A phenylalanine sits in a loop of our target, a STAS domain-containing protein from Actinomycetes, with charged residues around it and a partly hydrophobic helix nearby. Facing this site is a helical minibinder of 89 residues.

The target: MHFTMRIDGTAARVTVHGDIDYTTLPTLRAAAAGLPPQVTELVWDLHDARFMDVAGLHLLFEQPSQGGSPRKTTVTNLAPQPLRLLVLATEVNPALELADLLPDTPPAASLDD

The starting binder: SNSEKELDKKVELVYKILSKKSIEEVHELIKKIKNDEEFANSVKGNIFLIIIDLYIEYKNGIISLEQFKKLVRKLLKFLTEEDIEKFLN

This is the structural model for those sequences.
Amino acid sequence: MHFTMRIDGTAARVTVHGDIDYTTLPTLRAAAAGLPPQVTELVWDLHDARFMDVAGLHLLFEQPSQGGSPRKTTVTNLAPQPLRLLVLATEVNPALELADLLPDTPPAASLDD
Amino acid sequence: SNSEKELDKKVELVYKILSKKSIEEVHELIKKIKNDEEFANSVKGNIFLIIIDLYIEYKNGIISLEQFKKLVRKLLKFLTEEDIEKFLN
């Protein structure tokens, strides 16, 4: 497993290449913790993460608010297995809100309030 | 009720089977799911992933046995006793 990182202003994108499990979690957690303080948005790009275990859930739902503004975390490009795992976790634990991790799916339609 | 008794029975079945395995054998169950793409993508395959990871957290002292059983119980409404025996044995 390795990752690539791109920071553009207040937004960071971390792309994960390989499996997300308890052996890779410390590396990915350190990457998120090392983001500059002006970063208020984090995107996990998982298009190259074909497998994820429960360690991946902890990573995605973690919010390291250490003073200042909270960071908004989203996930994109979920493969079939990571998506299934996330759906099941939110069905069992209603305190976990899957919509909080996903980008706004209907951006134009949601403006029709 | 009968559905609550069935869930409790399934919790004890899961614990009974997993507690007889070494930690290495428990990790091999994750590889078994990972290596079967169709099962890894299925609802049942991912329920088993969650159950196995919860058991590893219990064995590592991260959660208690009571917490393990409580969380697993919520997942077992999606599995039959046959599902549990066929995969975990």

All structures and binding effects here are model predictions, and experiments might show something different. Each mutant is built on the best design so far, the parent sequence, and mutations are always in the binder.

Binder H27 grazes target Y22, N46 hydrogen-bonds to target Q81, and binder D53 bonds to the backbone of target V54, close to the target's own D53. Is predicted binding up, down or flat after H27R+N46D+D53E?

Result: Sharply down, with no reliable bound pose. A new charge at position 46 may sit badly beside target L85, though any of the mutations could be responsible.

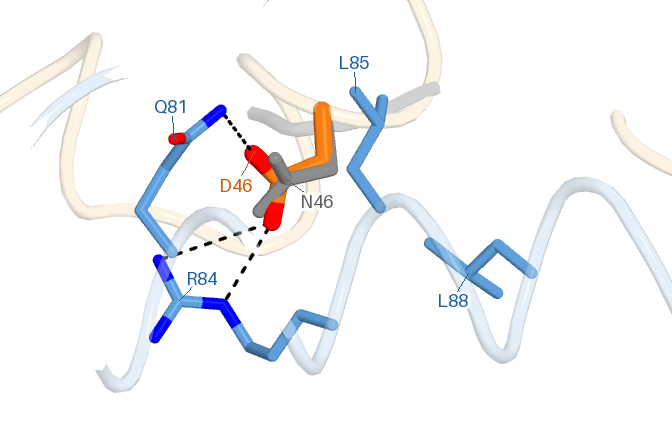
N46D near target Q81, R84, L85 and L88, with the old side chain gray, the new one orange and target residues blue. Dashes in these pictures mark polar contacts in a single prediction; some don't hold up in repeat predictions, and the text doesn't count them.

Binder K34 forms a salt bridge with target D19 and leans on F51, the loop's phenylalanine. Binder N46 lies against target R84 and L85. Briefly, what does K34S+N46Q do to binding?

Result: It is predicted to impair it severely. The binder finds no convincing placement. Serine is probably too short to replace lysine's contacts, and the longer glutamine may misplace its amide.

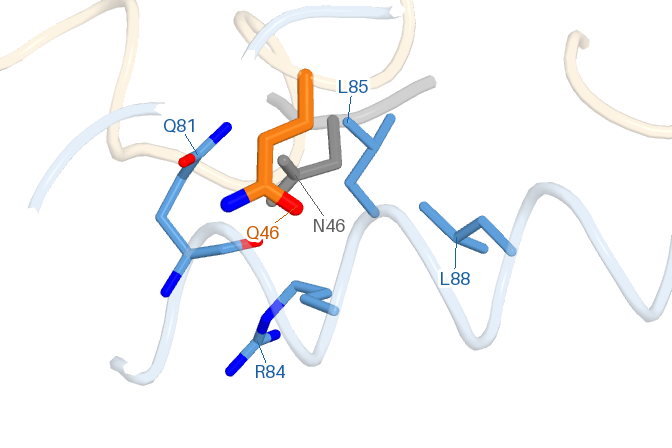
N46Q beside target Q81, R84, L85 and L88.

Binder K31 has no lasting contact with the target, and E57 only brushes target H58. Does K31R+E57K improve or worsen binding?

Result: It greatly improves predicted binding, and this mutant becomes the parent sequence. K57 rests against target H58 and hydrogen-bonds to it. Elsewhere, binder E37 gains a salt bridge with target R50, and binder L71 takes over from K74 against target V92. Trading an acid for a base plausibly suits this aspartate-rich site. R31 still makes no steady contact, but the mutations come together and share the credit.

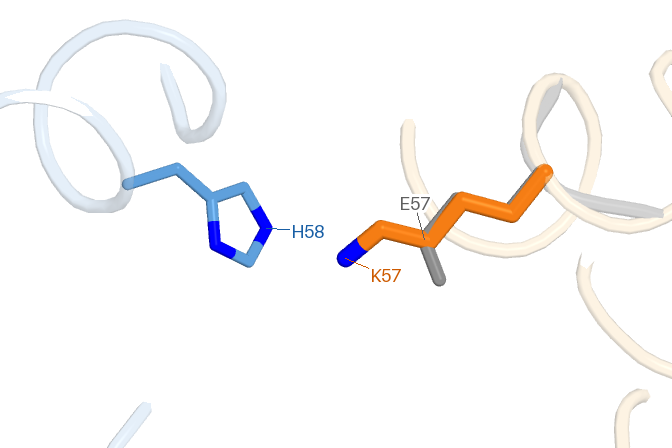
E57K and target H58, with the old binder laid onto the new pose.

Binder L49 touches target F51 and L85, while L75 meets target V92. What is the net effect of L49Q+L75E?

Result: A large net loss in predicted binding. No trustworthy pose emerges. Both leucines cover hydrophobic surface, where polar replacements would likely shed water for little in return.

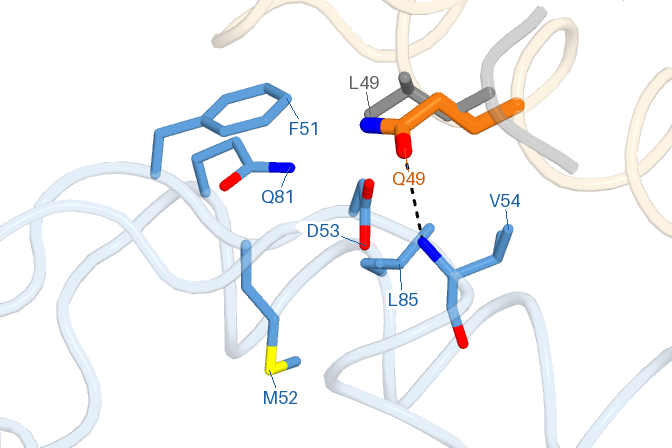
L49Q among target F51, M52, V54 and L85.

Binder K34 now pairs with target D19 and D21, E37 pairs with target R50, and I47 skims target L88. Does K34E+E37K+I47A impair binding?

Result: Yes, heavily, in the model. K37 picks up target D19, but the bridges to target D21 and R50 disappear, and E34 lands near the like charge of target D53. A47 still skims target L88. The charges seem to need their particular places, since swapping them does not preserve the pairings.

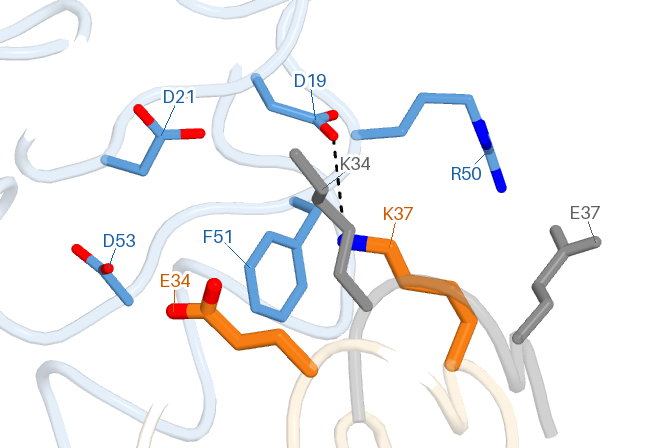
K34E+E37K facing target D19, D21, R50, F51 and D53.

Besides its salt bridges, binder K34 contacts target F51. Binder N41 uses its backbone to hydrogen-bond to target R84. Does K34Y+N41Q leave binding better or worse than in the parent sequence?

Result: Much worse, as computed. Q41 keeps the backbone bond and Y34 lies against target D21 and F51, but the salt bridges from position 34 are gone, and binder I30 leaves target F51. Aromatic packing appears a poor substitute for charge pairing here.

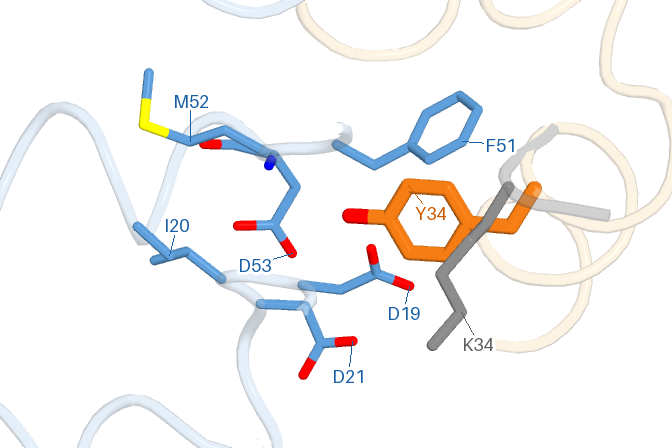
K34Y next to target D19, D21 and F51.

Binder D53 sits against target V54, and L71 and L75 both touch target V92. Is binding up, down or flat after D53M+L71V+L75M?

Result: Far down in the prediction, with no dependable pose. All the new side chains are hydrophobic, as are those target partners, so the contacts offer no simple explanation.

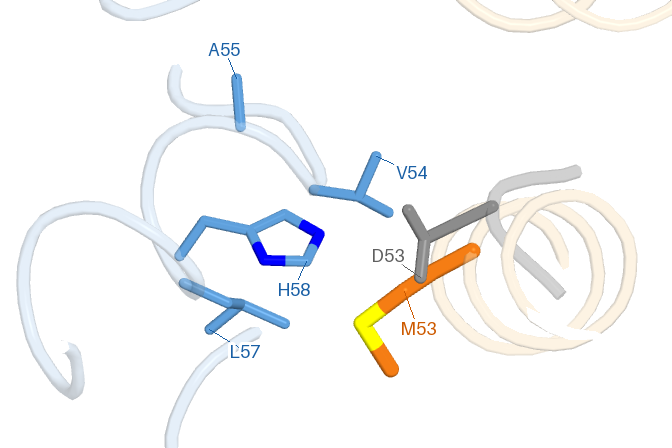
Binder D53M near target V54, A55, L57 and H58.

Again binder D53 starts on target V54, and L71 on target V92. In short, how does D53E+L71M affect binding?

Result: It badly impairs modelled binding. The complex cannot be placed with confidence. Both mutations preserve chemical character, which suggests that length or shape matters at one or both positions.

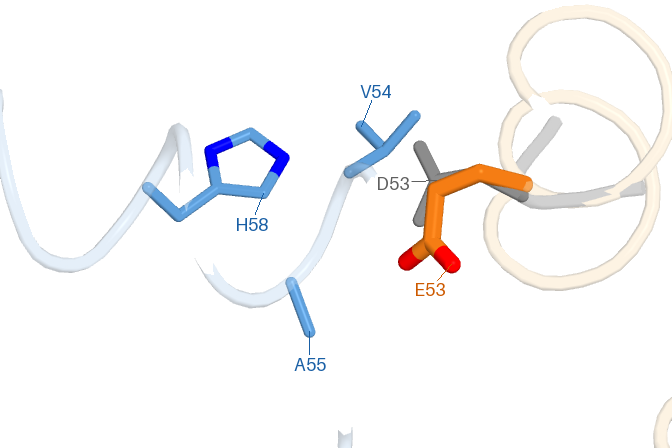
Binder D53E beside target V54, A55 and H58.

Binder I33 just reaches target F51, E37 bridges to target R50, and L71 contacts target V92. Does I33M+E37S+L71I improve or worsen binding?

Result: It greatly worsens predicted binding, leaving the pose uncertain. Serine cannot form the salt bridge, which is one plausible cost alongside the reshaped hydrophobic side chains.

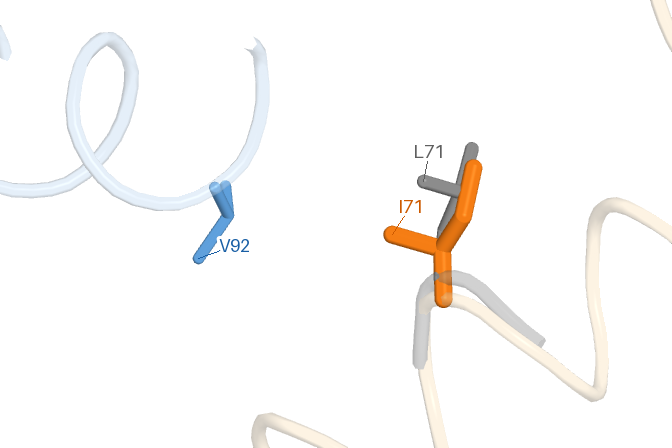
L71I with target V92.

Binder N46 bonds to target Q81, L49 lies against target F51 and L85, and L71 against target V92. What is the net effect of N46L+L49N+L71G?

Result: A large computed loss. L46 packs against target R84 and L85 without the hydrogen bond. N49 bonds to the backbone of target M52 and V54 but gives up target F51, and G71 has no steady partner. The new hydrogen bonds apparently fail to repay the lost hydrophobic contact.

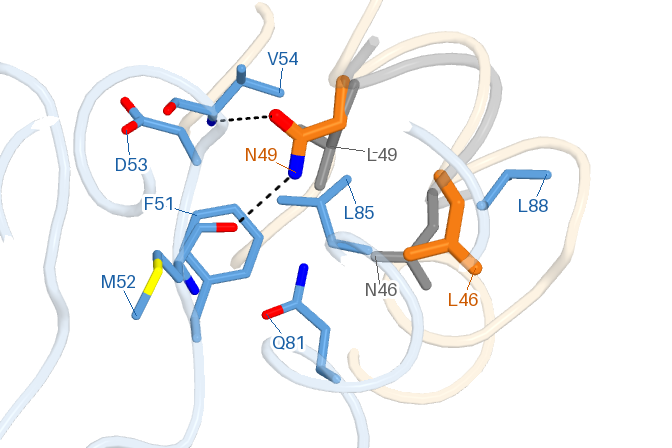
N46L+L49N among target F51, M52, V54, Q81 and L85.

Binder K34 holds target D19 and D21, while binder D53 meets target V54. Does K34R+D53P impair binding?

Result: Yes, predicted binding falls steeply, and no clear pose is found. Arginine keeps the charge, though in a bulkier form. Proline lacks the backbone NH that a helix relies on, so it may distort the binder's central interface helix.

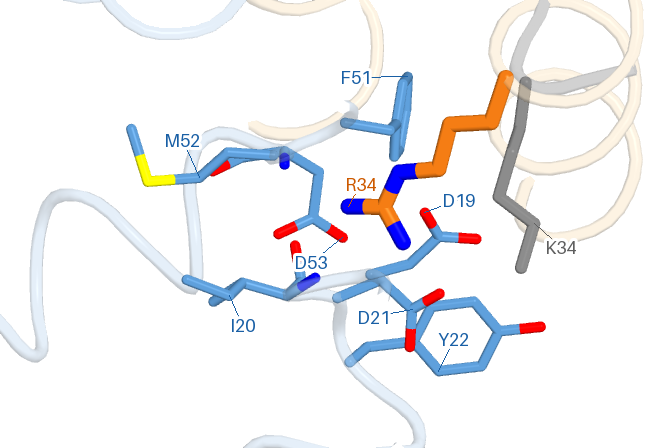
K34R near target D19, D21 and F51, with the mutant laid onto the earlier design's pose.

Binder I50 nestles among target L85, L88 and A89, binder D53 touches target V54, and K74 grazes target V92. Is binding better or worse with I50V+D53L+K74S?

Result: Far worse, the model predicts, and it offers no reliable pose. Valine may underfill the space that isoleucine occupies, although losing the aspartate could matter as much.

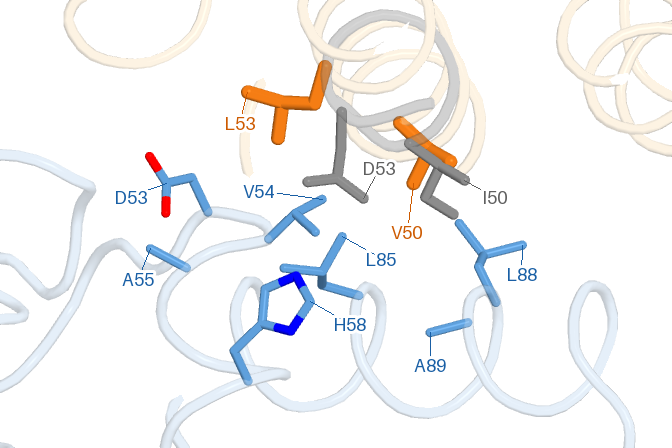
Binder I50V+D53L facing target V54, L85, L88 and A89.

Binder H27 rests on target Y22, L49 on target F51 and L85, and K57 bonds to target H58. Up, down or flat: where does binding go after H27V+L49I+K57Y?

Result: Down, by prediction. V27 loses its contact, while I49 keeps both partners and Y57 hydrogen-bonds to target Y22 and H58. However, binder I50 slips off target A89, and the D53 residues of the two chains draw close. That repulsion, with the lysine's charge gone, may outweigh the gains.

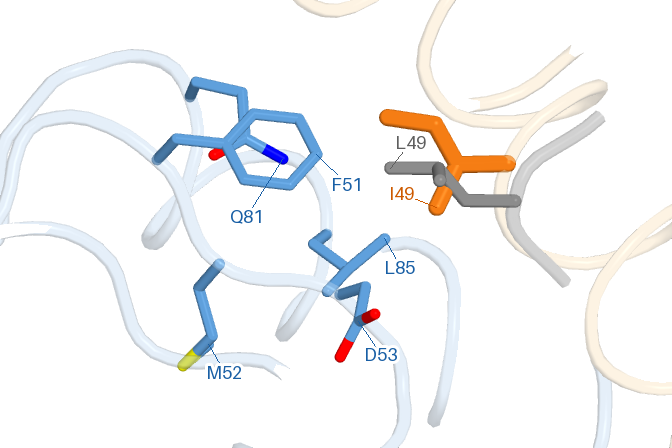
L49I beside target F51, D53 and L85.

In the parent sequence, L49 spans target F51 and L85, and binder D53 adjoins target V54. Briefly, what does L49K+D53S do to binding?

Result: It is expected to impair it severely. The binder has no convincing position on the target. Burying a lysine between hydrophobic residues is probably costly, and the serine may add to the damage.

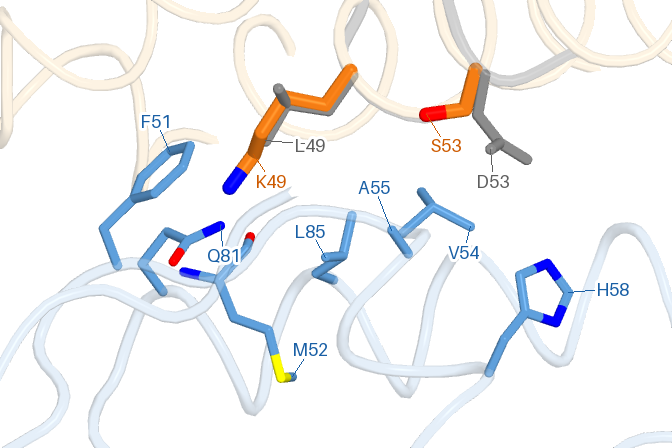
Binder L49K+D53S near target F51, V54 and L85, with the mutant laid onto the earlier design's pose.

Binder N46 bonds to target Q81 and touches target R84 and L85, whereas binder F78 and I84 have no steady target contacts. Does N46L+F78Y+I84V improve or worsen binding?

Result: It improves predicted binding, and all three mutations enter the parent sequence. L46 fits against target Q81, R84 and L85, and binder N41 gains contact with target Q81. Y78 and V84 stay off the target. Leucine plausibly suits the nonpolar parts of this patch, but it also appeared in the unsuccessful N46L+L49N+L71G, and its own effect is not isolated.

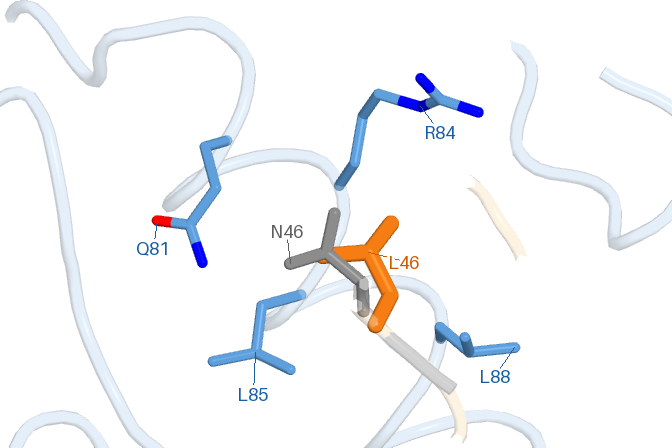
N46L with target Q81, R84, L85 and L88.

Binder I47 now lightly touches target L88, L71 brushes target V92 and N93, and K74 just reaches target V92. What is the net effect of I47A+L71K+K74I?

Result: A net gain in computed binding, making this the parent sequence. K71 lies along target V92 and bonds to its backbone, while I74 covers target E91 and V92. A47 remains marginal. Binder L75 and Y78 reach target L88, and K77 forms a salt bridge with target E91, although I30 leaves target F51. Together the mutations seem to seat the binder more snugly on the target's helix.

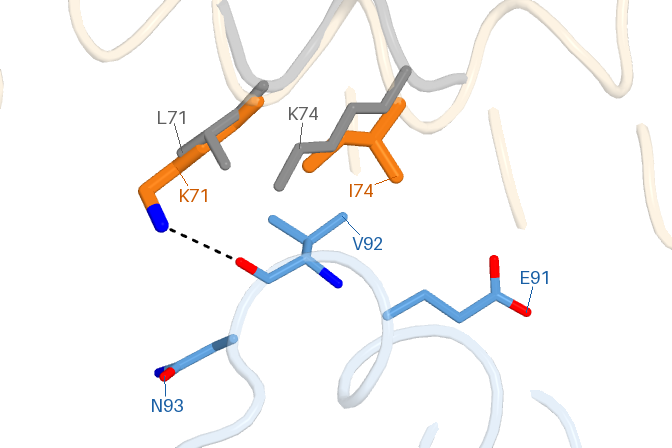
L71K+K74I beside target E91, V92 and N93.

Binder H27 contacts target Y22, L49 still touches target F51 and L85, and I62 sits in a binder loop with no steady target contact. Does H27Y+L49N+I62K impair binding?

Result: Yes, by a wide predicted margin. Y27 keeps target Y22 and K62 finds no partner. N49 bonds to the backbone of target M52 but again loses target F51, supporting the idea that this position needs hydrophobic contact.

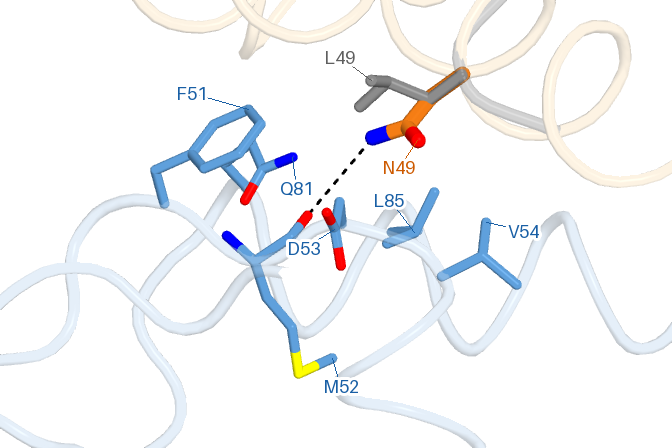
L49N among target F51, M52, D53 and L85.

The best design overall carries K31R+N46L+A47 in place of I47, together with E57K+L71K+K74I+F78Y+I84V, and is predicted to bind far better than the start, with a confidently modelled interface.

Its sequence: SNSEKELDKKVELVYKILSKKSIEEVHELIRKIKNDEEFANSVKGLAFLIIIDLYIKYKNGIISLEQFKKKVRILLKYLTEEDVEKFLN

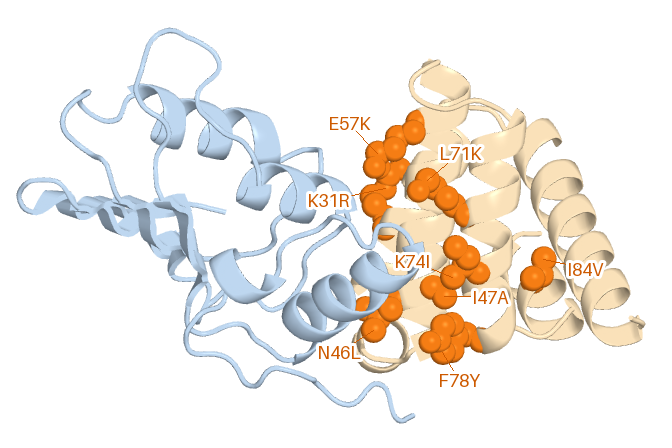
The final complex, with the target pale blue, the binder pale orange and side chains that differ from the start as orange spheres.

So what does this target want? The predictions favor a hydrophobic center: binder L49 against target F51 and L85, L46 against target Q81, R84 and L85, and I50 against target L85, L88 and A89. Binder L54, I74, L75 and Y78 extend that cover over target L88, E91 and V92.

Around the center, they favor well-placed charges and hydrogen bonds: K34 for target D19 and D21, E37 for target R50, K77 for target E91, N41 for target Q81 and R84, and K71 for the backbone of target V92. Lysine at binder position 57 belongs to the largest gain, although its contact with target H58 is not a steady feature of the final interface.

The predictions argue against polar side chains at binder position 49 and against replacing binder K34, E37 or D53. Every mutant lacking that aspartate loses a reliable pose, which its modest contact with target V54 does not explain. Since every mutation comes with others, these preferences are inferences from recurring patterns.